The target is 6,7-dimethyl-8-ribityllumazine synthase from a eukaryote, an enzyme that makes the direct precursor of riboflavin; the sequence shown may be one domain of it. The site combines a helix carrying Arg29, Val30, Asp33, Ala34 and Lys37, a strand with Ile53, Ile54, Val55 and Thr57, and loops that include Arg26, Glu50, Glu51, Gly139, Ile140 and Glu142. It therefore offers small greasy patches ringed by charges of both signs. All structures and binding effects described here are computed predictions, not measurements.

Target sequence: MAVKGLGQLDQNYDGSKLRVGIIHARWNRVIIDALVKGAIDRMLSLGVKEENIIVETVPGSFELPYGSKRFAEKQAKKGEPLDVVIPIGVLIKGSTMHFEYISDSTTQAIMNLQDKINIPVIFGLLTCLTEEQALARAGIDEGKTMHNHGEDWGAAAVEMATKFGANA

The binder is a 70-residue minibinder whose two helices both face this site. On helix 1, Tyr19, Ser23 and Asp24 gather around the target's Arg29 and Asp33, while Arg27 lies over the target's Val55 and Thr57. On helix 2, Phe53 rests on the target's Asp33, Ala34 and Lys37, and Val60, Arg61 and Leu64 cover the region around the target's Leu135 and Ile140.

Starting design, the first reference: GSTTYYFMSKLAEAFMPFYDEMSDELRKLKQEAREAGDTESFRKLRELKDKLFDAARALVREVLRLKEEQ

Computed backbone of the complex, before any changes:
């Protein structure tokens, strides 16, 4: 089952010349690590070289928009610019309105980030009502019909970088 | 049974902070090895990270399975 709202690849892509940035939260780490692994494995299958997948972390999902901006800027300054960035985070609803405020503000900030850094940004933020929903979307509950959504983010990263990245 | 769920849940509760710290330390060491051009160390650290992740995933899966049996 594909990620809702994200289509399958429309053609074959060769990712061998791409540099991909992954930046992820350190909260809900087993779920995060599953999503990151899914994205990396899918990008490797599309030809992205492991040495060209750069990984960075931030404390939590709220830090993803600013962290992503600075990550891209630092890579550019060192002469290793990213062709795409995948911010990955997991927010799980608690008993207060904190979840709704952080989810909405972070989602909007990630959407707007592309205009600030001029490279594609793949929306890797899960906003879940339960931990079970997040585990399923990370593919941890094998035996269910859900697959690892990180795989779809990896595919989207290669397509977007190839079509619209700085060297497209 | 329900007592198994209790014990596995307690194990998961204790293991996750350890997993979080080790996962990040392995990431840092892998990056250090990559920057040093030490491809052998990078591969070994990646293999250890994969094994650690597999153990964490297996524990989470077992807790989920036991929860559904209740």
């Amino acid at each position: 089952m594909a990620v809702k709202g994200l289509g399958q690849l429309d053609q074959n892509y060769d990712g061998s010349k791409l540099r991909v940035g992954i930046i992820h939260a350190r909260w809900n780490r087993v779920i995060i690590d599953a999503l990151v692994k899914g994205a990396i494995d899918r990008m490797l299958s599309l030809g992205v070289k492991e040495e060209n997948i750069i990984v960075e972390t931030v404390p939590g999902s709220f830090e993803l928009p600013y962290g992503s901006k600075r990550f891209a800027e630092k890579q550019a300054k060192k002469g290793e610019p990213l062709d795409v960035v995948i911010p990955i985070g997991v927010l799980i609803k608690g008993s207060t309105m904190h979840f709704e405020y952080i989810s909405d503000s972070t989602t909007q900030a990630i959407m707007n980030l592309q205009d600030k850094i001029n490279i594609p940004v793949i929306f890797g933020l899960l906003t879940c009502l339960t931990e079970e929903q997040a585990l399923a979307r990370a593919g941890i509950d094998e035996g269910k019909t859900m697959h690892n959504h990180g795989e779809d983010w990896g595919a989207a990263a290669v397509e977007m970088a190839t079509k619209f990245g700085a060297n497209a | 049974g329900s007592t198994t769920y209790y014990f596995m849940s307690k194990l998961a509760e204790a293991f996750m902070p350890f997993y979080d710290e080790m996962s990040d330390e392995l990431r840092k060491l892998k990056q250090e090895a990559r920057e040093a051009g030490d491809t052998e160390s990078f591969r070994k650290l990646r293999e250890l990270k994969d094994k650690l992740f597999d153990a964490a995933r297996a524990l989470v899966r077992e807790v989920l399975r036991l929860k559904e049996e209740q």

The first step makes S23D/D24I. In the reference, Ser23 hydrogen-bonds to the target's Arg29 and Asp33, and Asp24 forms a salt bridge with the target's Arg29. Predicted binding is greatly reduced, so the reference stays. Asp23 now pairs with the target's Arg29, but Ile24 has no steady contact and Tyr19 no longer packs against that arginine. A likely cost is the negative charge that Asp23 brings near the target's Asp33.

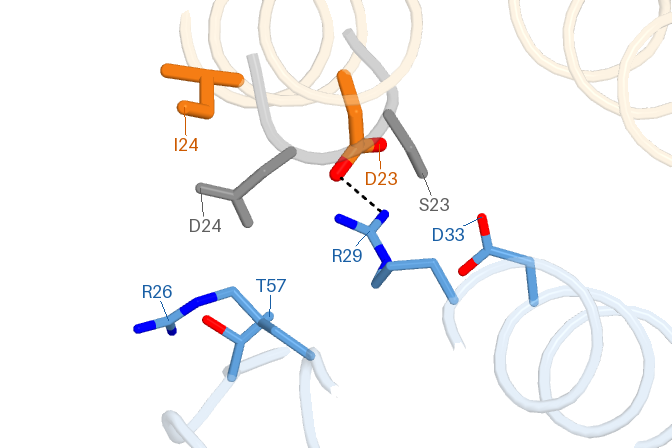
S23D and D24I near the target's Arg26, Arg29, Asp33 and Thr57, with old side chains in gray, new ones in orange and target residues in blue. Dashes in these pictures mark polar contacts in a single prediction; the discussion ignores those that don't recur across predictions.

The next step tests D24E/E68A. Asp24 holds its salt bridge with the target's Arg29, while Glu68 only skirts the target's Lys144. The design is predicted to bind more tightly and becomes the reference, carrying both mutations forward. Glu24 keeps the salt bridge and also packs against the target's Arg26; Ala68 has no steady contact. The longer acid probably reaches more of the target at the same charge, though the two mutations are not separated.

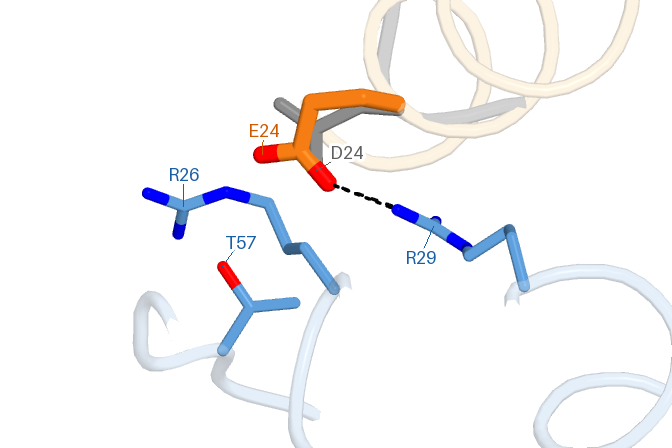
D24E beside the target's Arg26, Arg29 and Thr57.

S23D/E24Q/V60E follows. Ser23 bonds to the target's Arg29 and Asp33, Glu24 pairs with Arg29 of the target, and Val60 packs against the target's Leu135 and Ile140. The variant ranks far worse by the model, and the reference is kept. No reliable placement of the binder emerges, so new contacts cannot be read. Glu60 would set a charge against a greasy patch, which may be part of the problem.

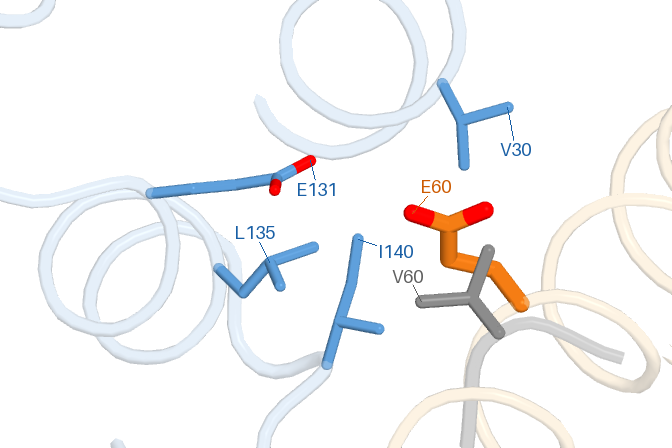
V60E near the target's Val30, Glu131, Leu135 and Ile140.

E24R/F53Y/R61F changes three contact residues together. Glu24 pairs with the target's Arg29, Phe53 packs on the target's Asp33, Ala34 and Lys37, and Arg61 hydrogen-bonds to the backbone of the target's Gly139 and Ile140. The modelled interaction gets much weaker and the reference does not change. The predicted pose is too uncertain to interpret. Arg24 would face the target's Arg26 and Arg29, so charge repulsion is a plausible contributor; the share of each mutation is unknown.

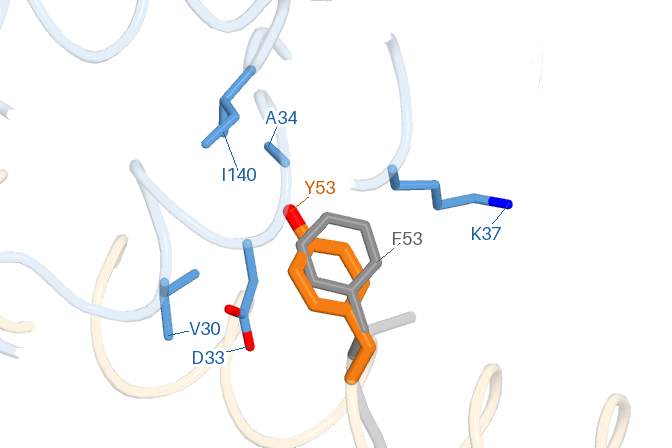
F53Y near the target's Val30, Asp33, Ala34, Lys37 and Ile140.

In the step D20A/E24D/K49Q, Asp20 starts out packed on the target's Arg29, Glu24 pairs with that same arginine, and Lys49 forms a salt bridge with the target's Asp33. Predicted binding is essentially unchanged, and the mutations are not adopted. Ala20 still packs on the target's Arg29 and Asp24 keeps the salt bridge but not the contact with the target's Arg26. Gln49 has no steady partner, while Glu35 gains a salt bridge with the target's Lys78. These gains and losses may roughly cancel.

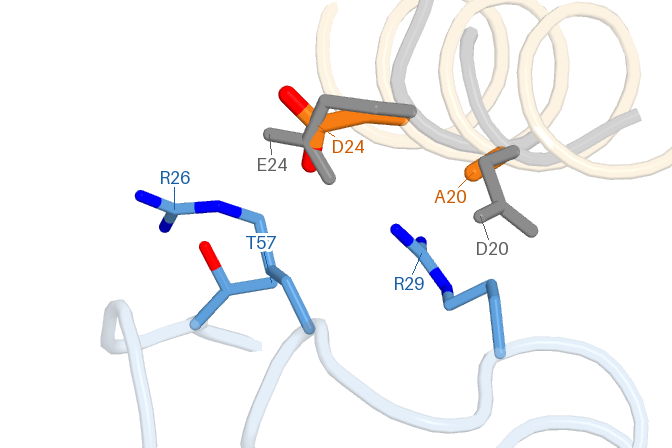
E24D and D20A near the target's Arg26, Arg29 and Thr57.

The mutations Y19D/D20Q/R34Y come next. Tyr19 packs on the target's Arg29, Val30 and Asp33 and hydrogen-bonds to Asp33; Asp20 packs on the target's Arg29; the Arg34 side chain hydrogen-bonds to the backbone of the target's Glu51 and Ile53. The variant is far less likely to bind, by the model, and the reference holds. Its pose is not resolved with confidence. Asp19 would replace an aromatic ring with a negative charge near the target's Asp33, a probable source of repulsion.

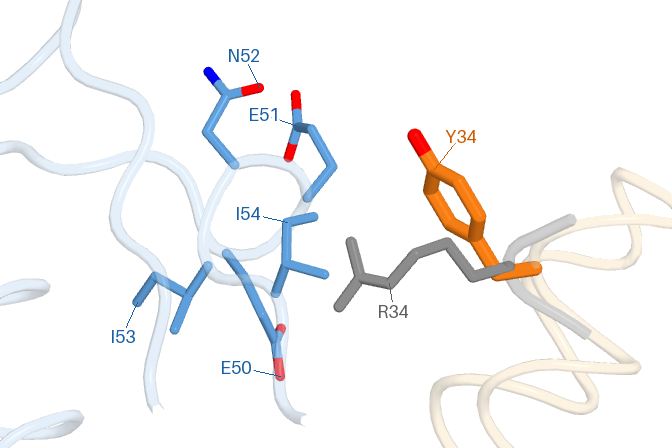
R34Y laid onto the earlier design's pose, near the target's Glu50, Glu51, Asn52, Ile53 and Ile54.

Y19F/R61A probes two polar contacts: Tyr19 with the target's Asp33, and Arg61 with the backbone of the target's Gly139 and Ile140. Predicted binding is reduced, and the reference remains. Phe19 preserves the packing on the target's Arg29, Val30 and Asp33 but not the hydrogen bond, and Ala61 makes no steady contact. Ser23 also loses its packing on the target's Arg29. The missing polar links are the likeliest explanation, without showing which matters more.

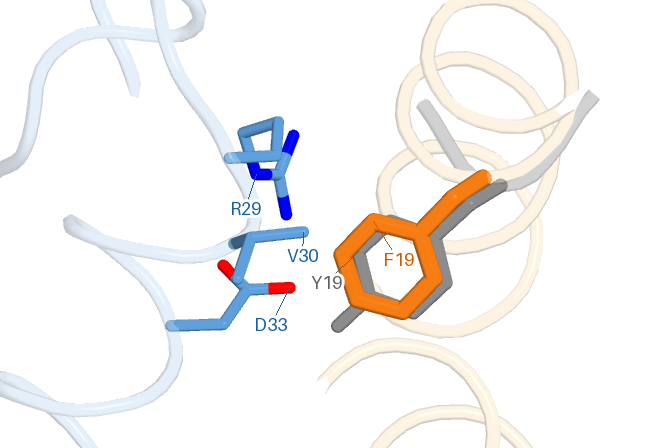
Y19F beside the target's Arg29, Val30 and Asp33.

With E24D/R27M, the residues replaced are Glu24, which pairs with the target's Arg29 and packs on Arg26, and Arg27, which packs on the target's Val55 and Thr57 despite lying close to the like-charged Arg29. The result is predicted to bind more weakly and is set aside. Asp24 keeps the salt bridge but loses the target's Arg26; Met27 touches the target's Thr57 but not Val55. Reduced packing at both positions could account for the drop.

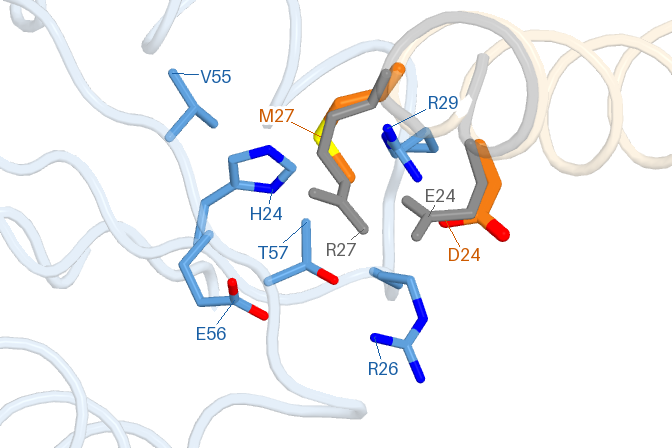
R27M and E24D near the target's His24, Arg26, Arg29, Val55, Glu56 and Thr57.

S23F/D50R replaces Ser23, with its hydrogen bonds to the target's Arg29 and Asp33, and Asp50, which comes only marginally near the target's Lys37. By prediction the variant ranks far worse, leaving the reference as it was. The model gives no dependable arrangement of the interface. Phe23 is bulky and cannot replace serine's side-chain hydrogen bonds, which may explain part of the loss.

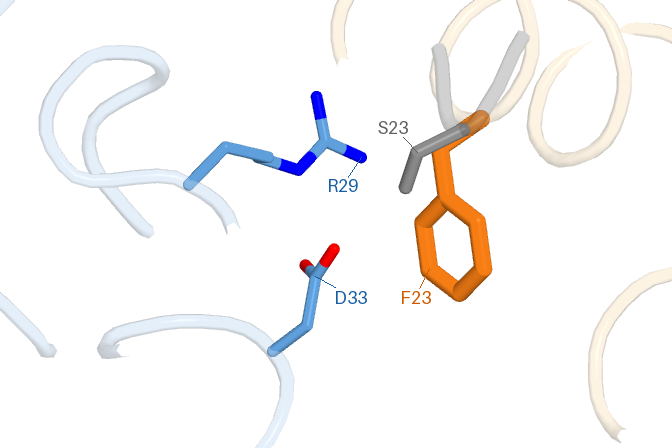
S23F beside the target's Arg29 and Asp33.

Q31N/F53H alters one residue on each helix. Gln31 has only a marginal contact with the target's Val55, and Phe53 packs on the target's Asp33, Ala34 and Lys37. Predicted binding is improved, so both mutations enter the reference. The side chains of Asn31 and His53 now hydrogen-bond to the backbone of the target's Val55 and Val30, respectively. Arg27 gains a salt bridge with the target's Glu56, whereas Ser23 loses its side-chain hydrogen bonds and His53 its contact with the target's Lys37. The new polar contacts probably outweigh these losses.

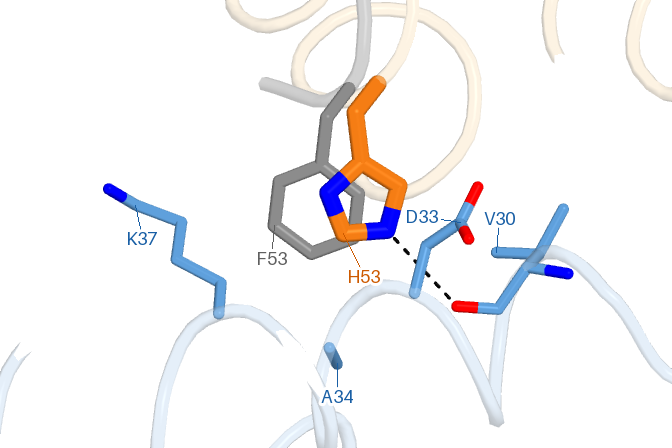
F53H near the target's Val30, Asp33, Ala34 and Lys37.

Against this reference, Y19H/K67L is tried. Tyr19 packs on the target's Arg29 and Val30 and hydrogen-bonds to Asp33, while Lys67 forms a salt bridge with the target's Glu132. The modelled interaction becomes far weaker, and neither mutation is kept. The binder's placement is again uncertain. Leu67 cannot form the salt bridge and His19 has a smaller ring than tyrosine, but the separate effects remain unknown.

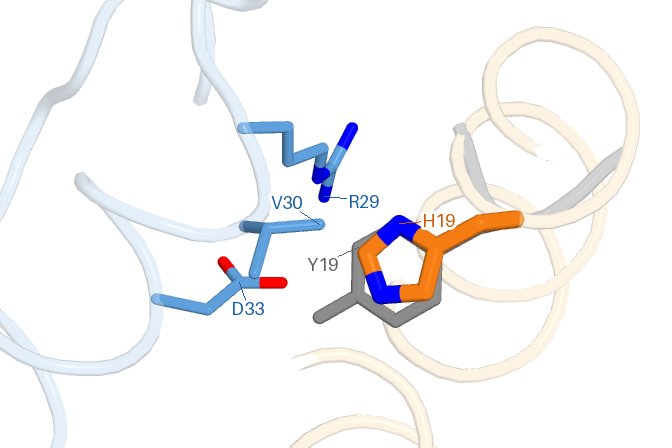
Y19H laid onto the earlier design's pose, near the target's Arg29, Val30 and Asp33.

H53F/V60A restores phenylalanine at 53 and trims Val60. His53 hydrogen-bonds to the backbone of the target's Val30 and packs on Asp33 and Ala34; Val60 packs on the target's Leu135. The model sees no real difference in binding, and the reference stands. Phe53 regains the target's Lys37 but loses the hydrogen bond, while Ala60 has only a slight contact with the target's Ile140. Ser23 recovers its side-chain hydrogen bonds to the target's Arg29 and Asp33, which may offset the lost contacts.

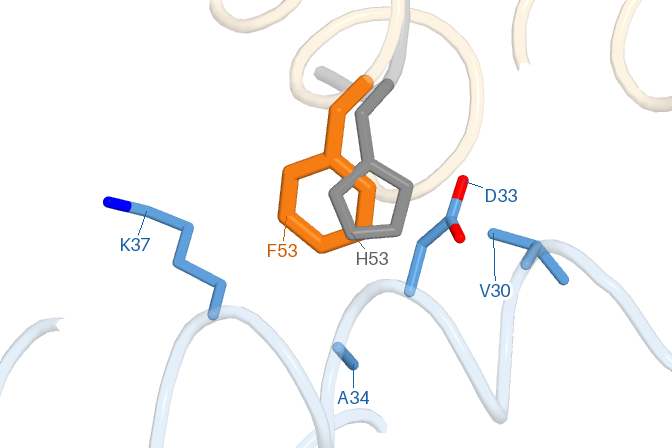
H53F near the target's Val30, Asp33, Ala34 and Lys37.

R27Q/H53F/R57V also returns phenylalanine to 53. Arg27 sits near the like-charged Arg29 of the target, but it pairs with the target's Glu56 and touches Val55 and Thr57; His53 bonds to the target's Val30 backbone; Arg57 is at the edge of the target's Val30 and Ile140. The variant is more likely to bind, by the model, and all three mutations pass into the reference. Gln27 packs only on the target's Val55, Phe53 again covers the target's Lys37, and Ser23 regains its hydrogen bonds. Val57 has the same marginal contacts as before. Removing positive charge near the target's Arg29 may help, although the mutations are not isolated.

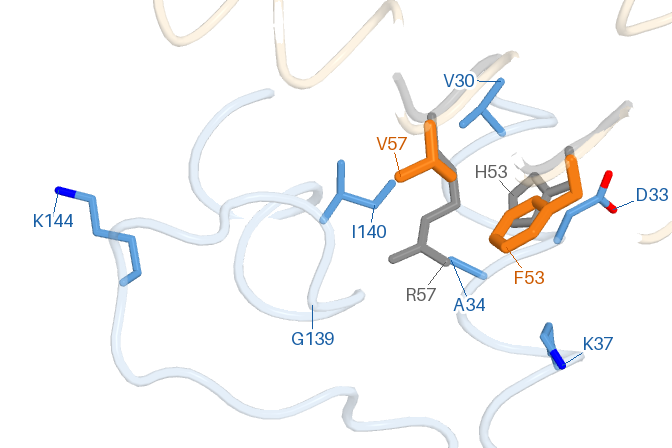
H53F and R57V near the target's Val30, Asp33, Ala34, Lys37, Gly139, Ile140 and Lys144.

Q27M/E35D then addresses Gln27, which packs on the target's Val55, and Glu35, which pairs with the target's Lys78 but lies close to the like-charged Glu80. The variant ranks worse in the prediction, and the reference is retained. Met27 packs on the target's Thr57 as well as Val55, Asp35 keeps its salt bridge, and Lys49 gains one with the target's Asp33. These contacts do not explain the decline.

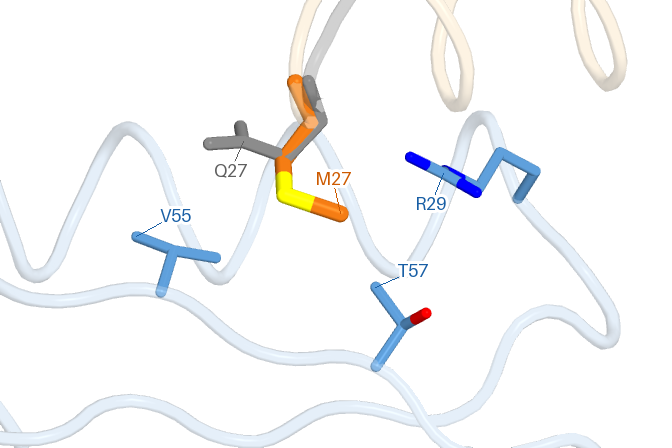
Q27M near the target's Arg29, Val55 and Thr57.

K49R/F53Q changes Lys49, which lies near the like-charged Arg29 of the target, and Phe53, packed on the target's Asp33, Ala34 and Lys37. Predicted binding is reduced and neither mutation is adopted. Arg49 gains a salt bridge with the target's Asp33, and the Gln53 side chain hydrogen-bonds to that residue's backbone but loses the target's Ala34. Arg61 also loses its salt bridge with the target's Glu142. Replacing the aromatic ring with a polar chain probably costs useful packing.

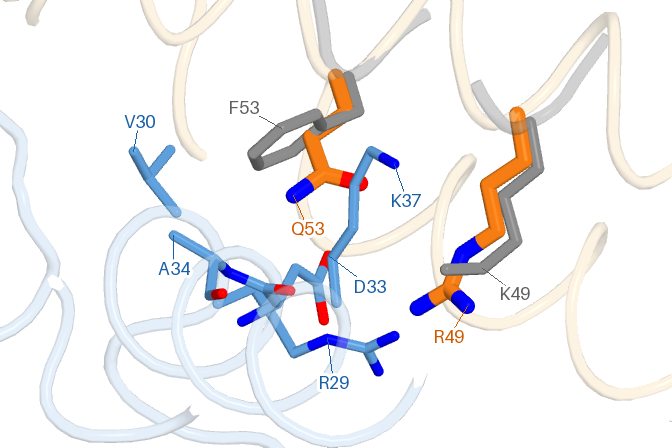
F53Q and K49R near the target's Arg29, Val30, Asp33, Ala34 and Lys37.

For Y19E/E24K/E35D, the starting contacts are Tyr19 with the target's Arg29, Val30 and Asp33, Glu24 with the target's Arg26, Arg29 and Thr57, and Glu35 with the target's Lys78. The model expects much weaker binding, and the reference is unchanged. It offers no trustworthy pose. Glu19 would sit near the target's Asp33 and Lys24 near its Arg26 and Arg29, so like charges probably oppose each other at both places.

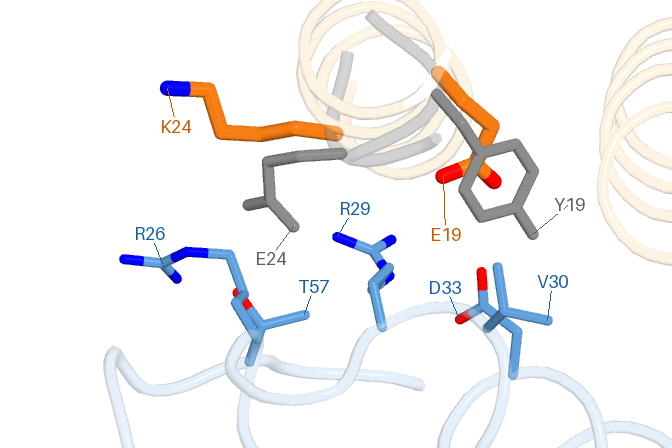
Y19E and E24K near the target's Arg26, Arg29, Val30, Asp33 and Thr57.

N31Q/E35D replaces Asn31, whose side chain hydrogen-bonds to the backbone of the target's Val55, and Glu35, the partner of the target's Lys78. This design is predicted to bind more weakly and is not carried forward. Neither Gln31 nor Asp35 has a steady contact. Gln27 gains hydrogen bonds to the target's His24 and Arg29, but Glu24 loses its contacts with the target's Thr57. The two polar links lost at the mutated positions are a reasonable explanation.

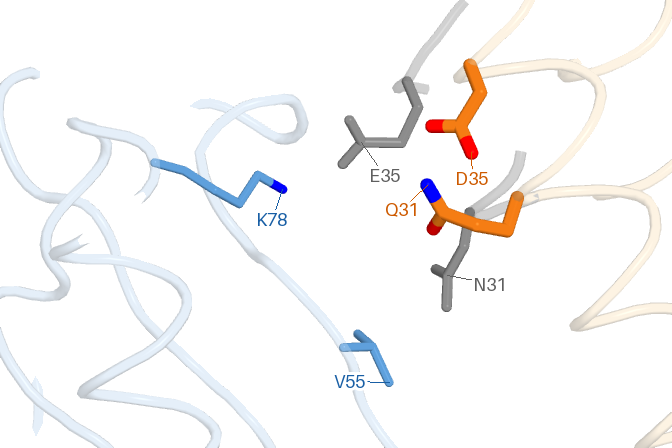
N31Q and E35D near the target's Val55 and Lys78.

D20E/S23K/E24I rearranges the cluster at the target's Arg29. Asp20 packs on that arginine, Ser23 hydrogen-bonds to it and to the target's Asp33, and Glu24 pairs with it while also touching the target's Arg26 and Thr57. Predicted binding falls sharply, and the reference is kept. Lys23 forms a salt bridge with the target's Asp33, but Ile24 packs only on the target's Arg26, and Glu20 lies near the like-charged Asp33. Loss of the acidic partner for the target's Arg29 is a likely cause.

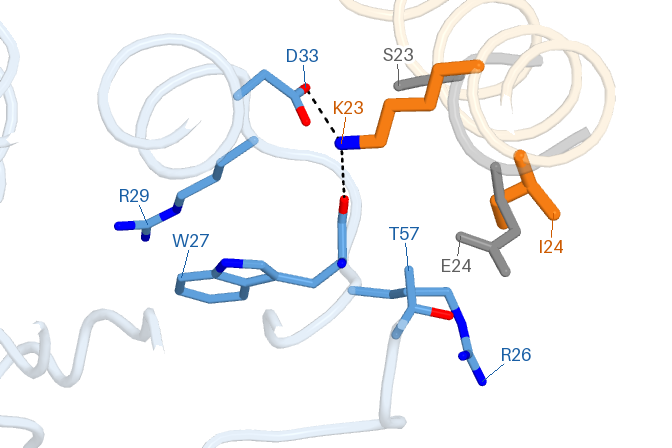
S23K and E24I near the target's Arg26, Trp27, Arg29, Asp33 and Thr57.

The overall best design is the reference set by R27Q/H53F/R57V. Relative to the start it carries D24E/R27Q/Q31N/R57V/E68A, with Phe53 back as it began, and it is predicted to bind far more tightly than the starting design.

Final design: GSTTYYFMSKLAEAFMPFYDEMSEELQKLKNEAREAGDTESFRKLRELKDKLFDAAVALVREVLRLKAEQ

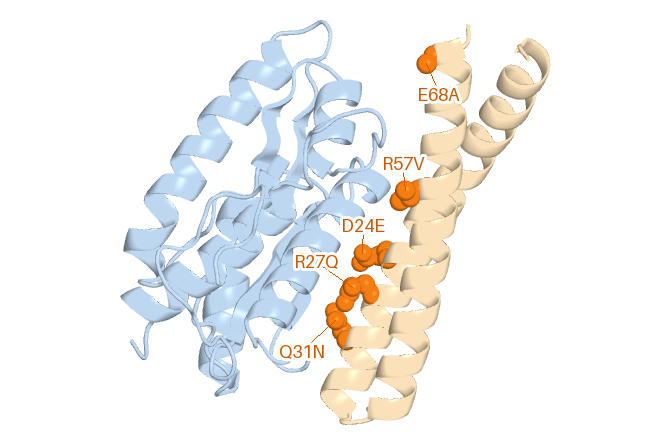
The whole final complex, with the target in pale blue, the binder in pale orange and the side chains that differ from the start as orange spheres.

For this target, the predictions favor a compact polar cluster on helix 1. Position 19 favors tyrosine, which combines aromatic packing with a hydrogen bond to the target's Asp33; Phe, His and acidic replacements all accompany losses. Position 23 favors small, polar serine, since Asp, Phe and Lys all appear in much weaker designs. Position 24 needs an acid for the target's Arg29, preferably glutamate, while aspartate gives mixed results. Gln, Arg, Lys and Ile there occur only in poor designs, always with other mutations.

Farther along, glutamine at 27 and asparagine at 31 suit the area around the target's Val55, with methionine at 27 and glutamine at 31 less favored. Arg34, which hydrogen-bonds to the target's backbone, and Glu35, which pairs with the target's Lys78, are worth keeping, though neither is tested alone.

On helix 2, position 53 wants an aromatic side chain that packs well: phenylalanine serves best, histidine is workable, and glutamine looks poorer. Tyrosine is unresolved because it was tried only with other disruptive changes. Position 60 should stay greasy, with alanine perhaps tolerated and a charge best avoided. Arg61 supplies polar contacts around the target's Gly139, Ile140 and Glu142 that Ala and Phe cannot replace. Above all, the predictions favor avoiding positive charge beside the target's Arg26 and Arg29, and negative charge beside its Asp33.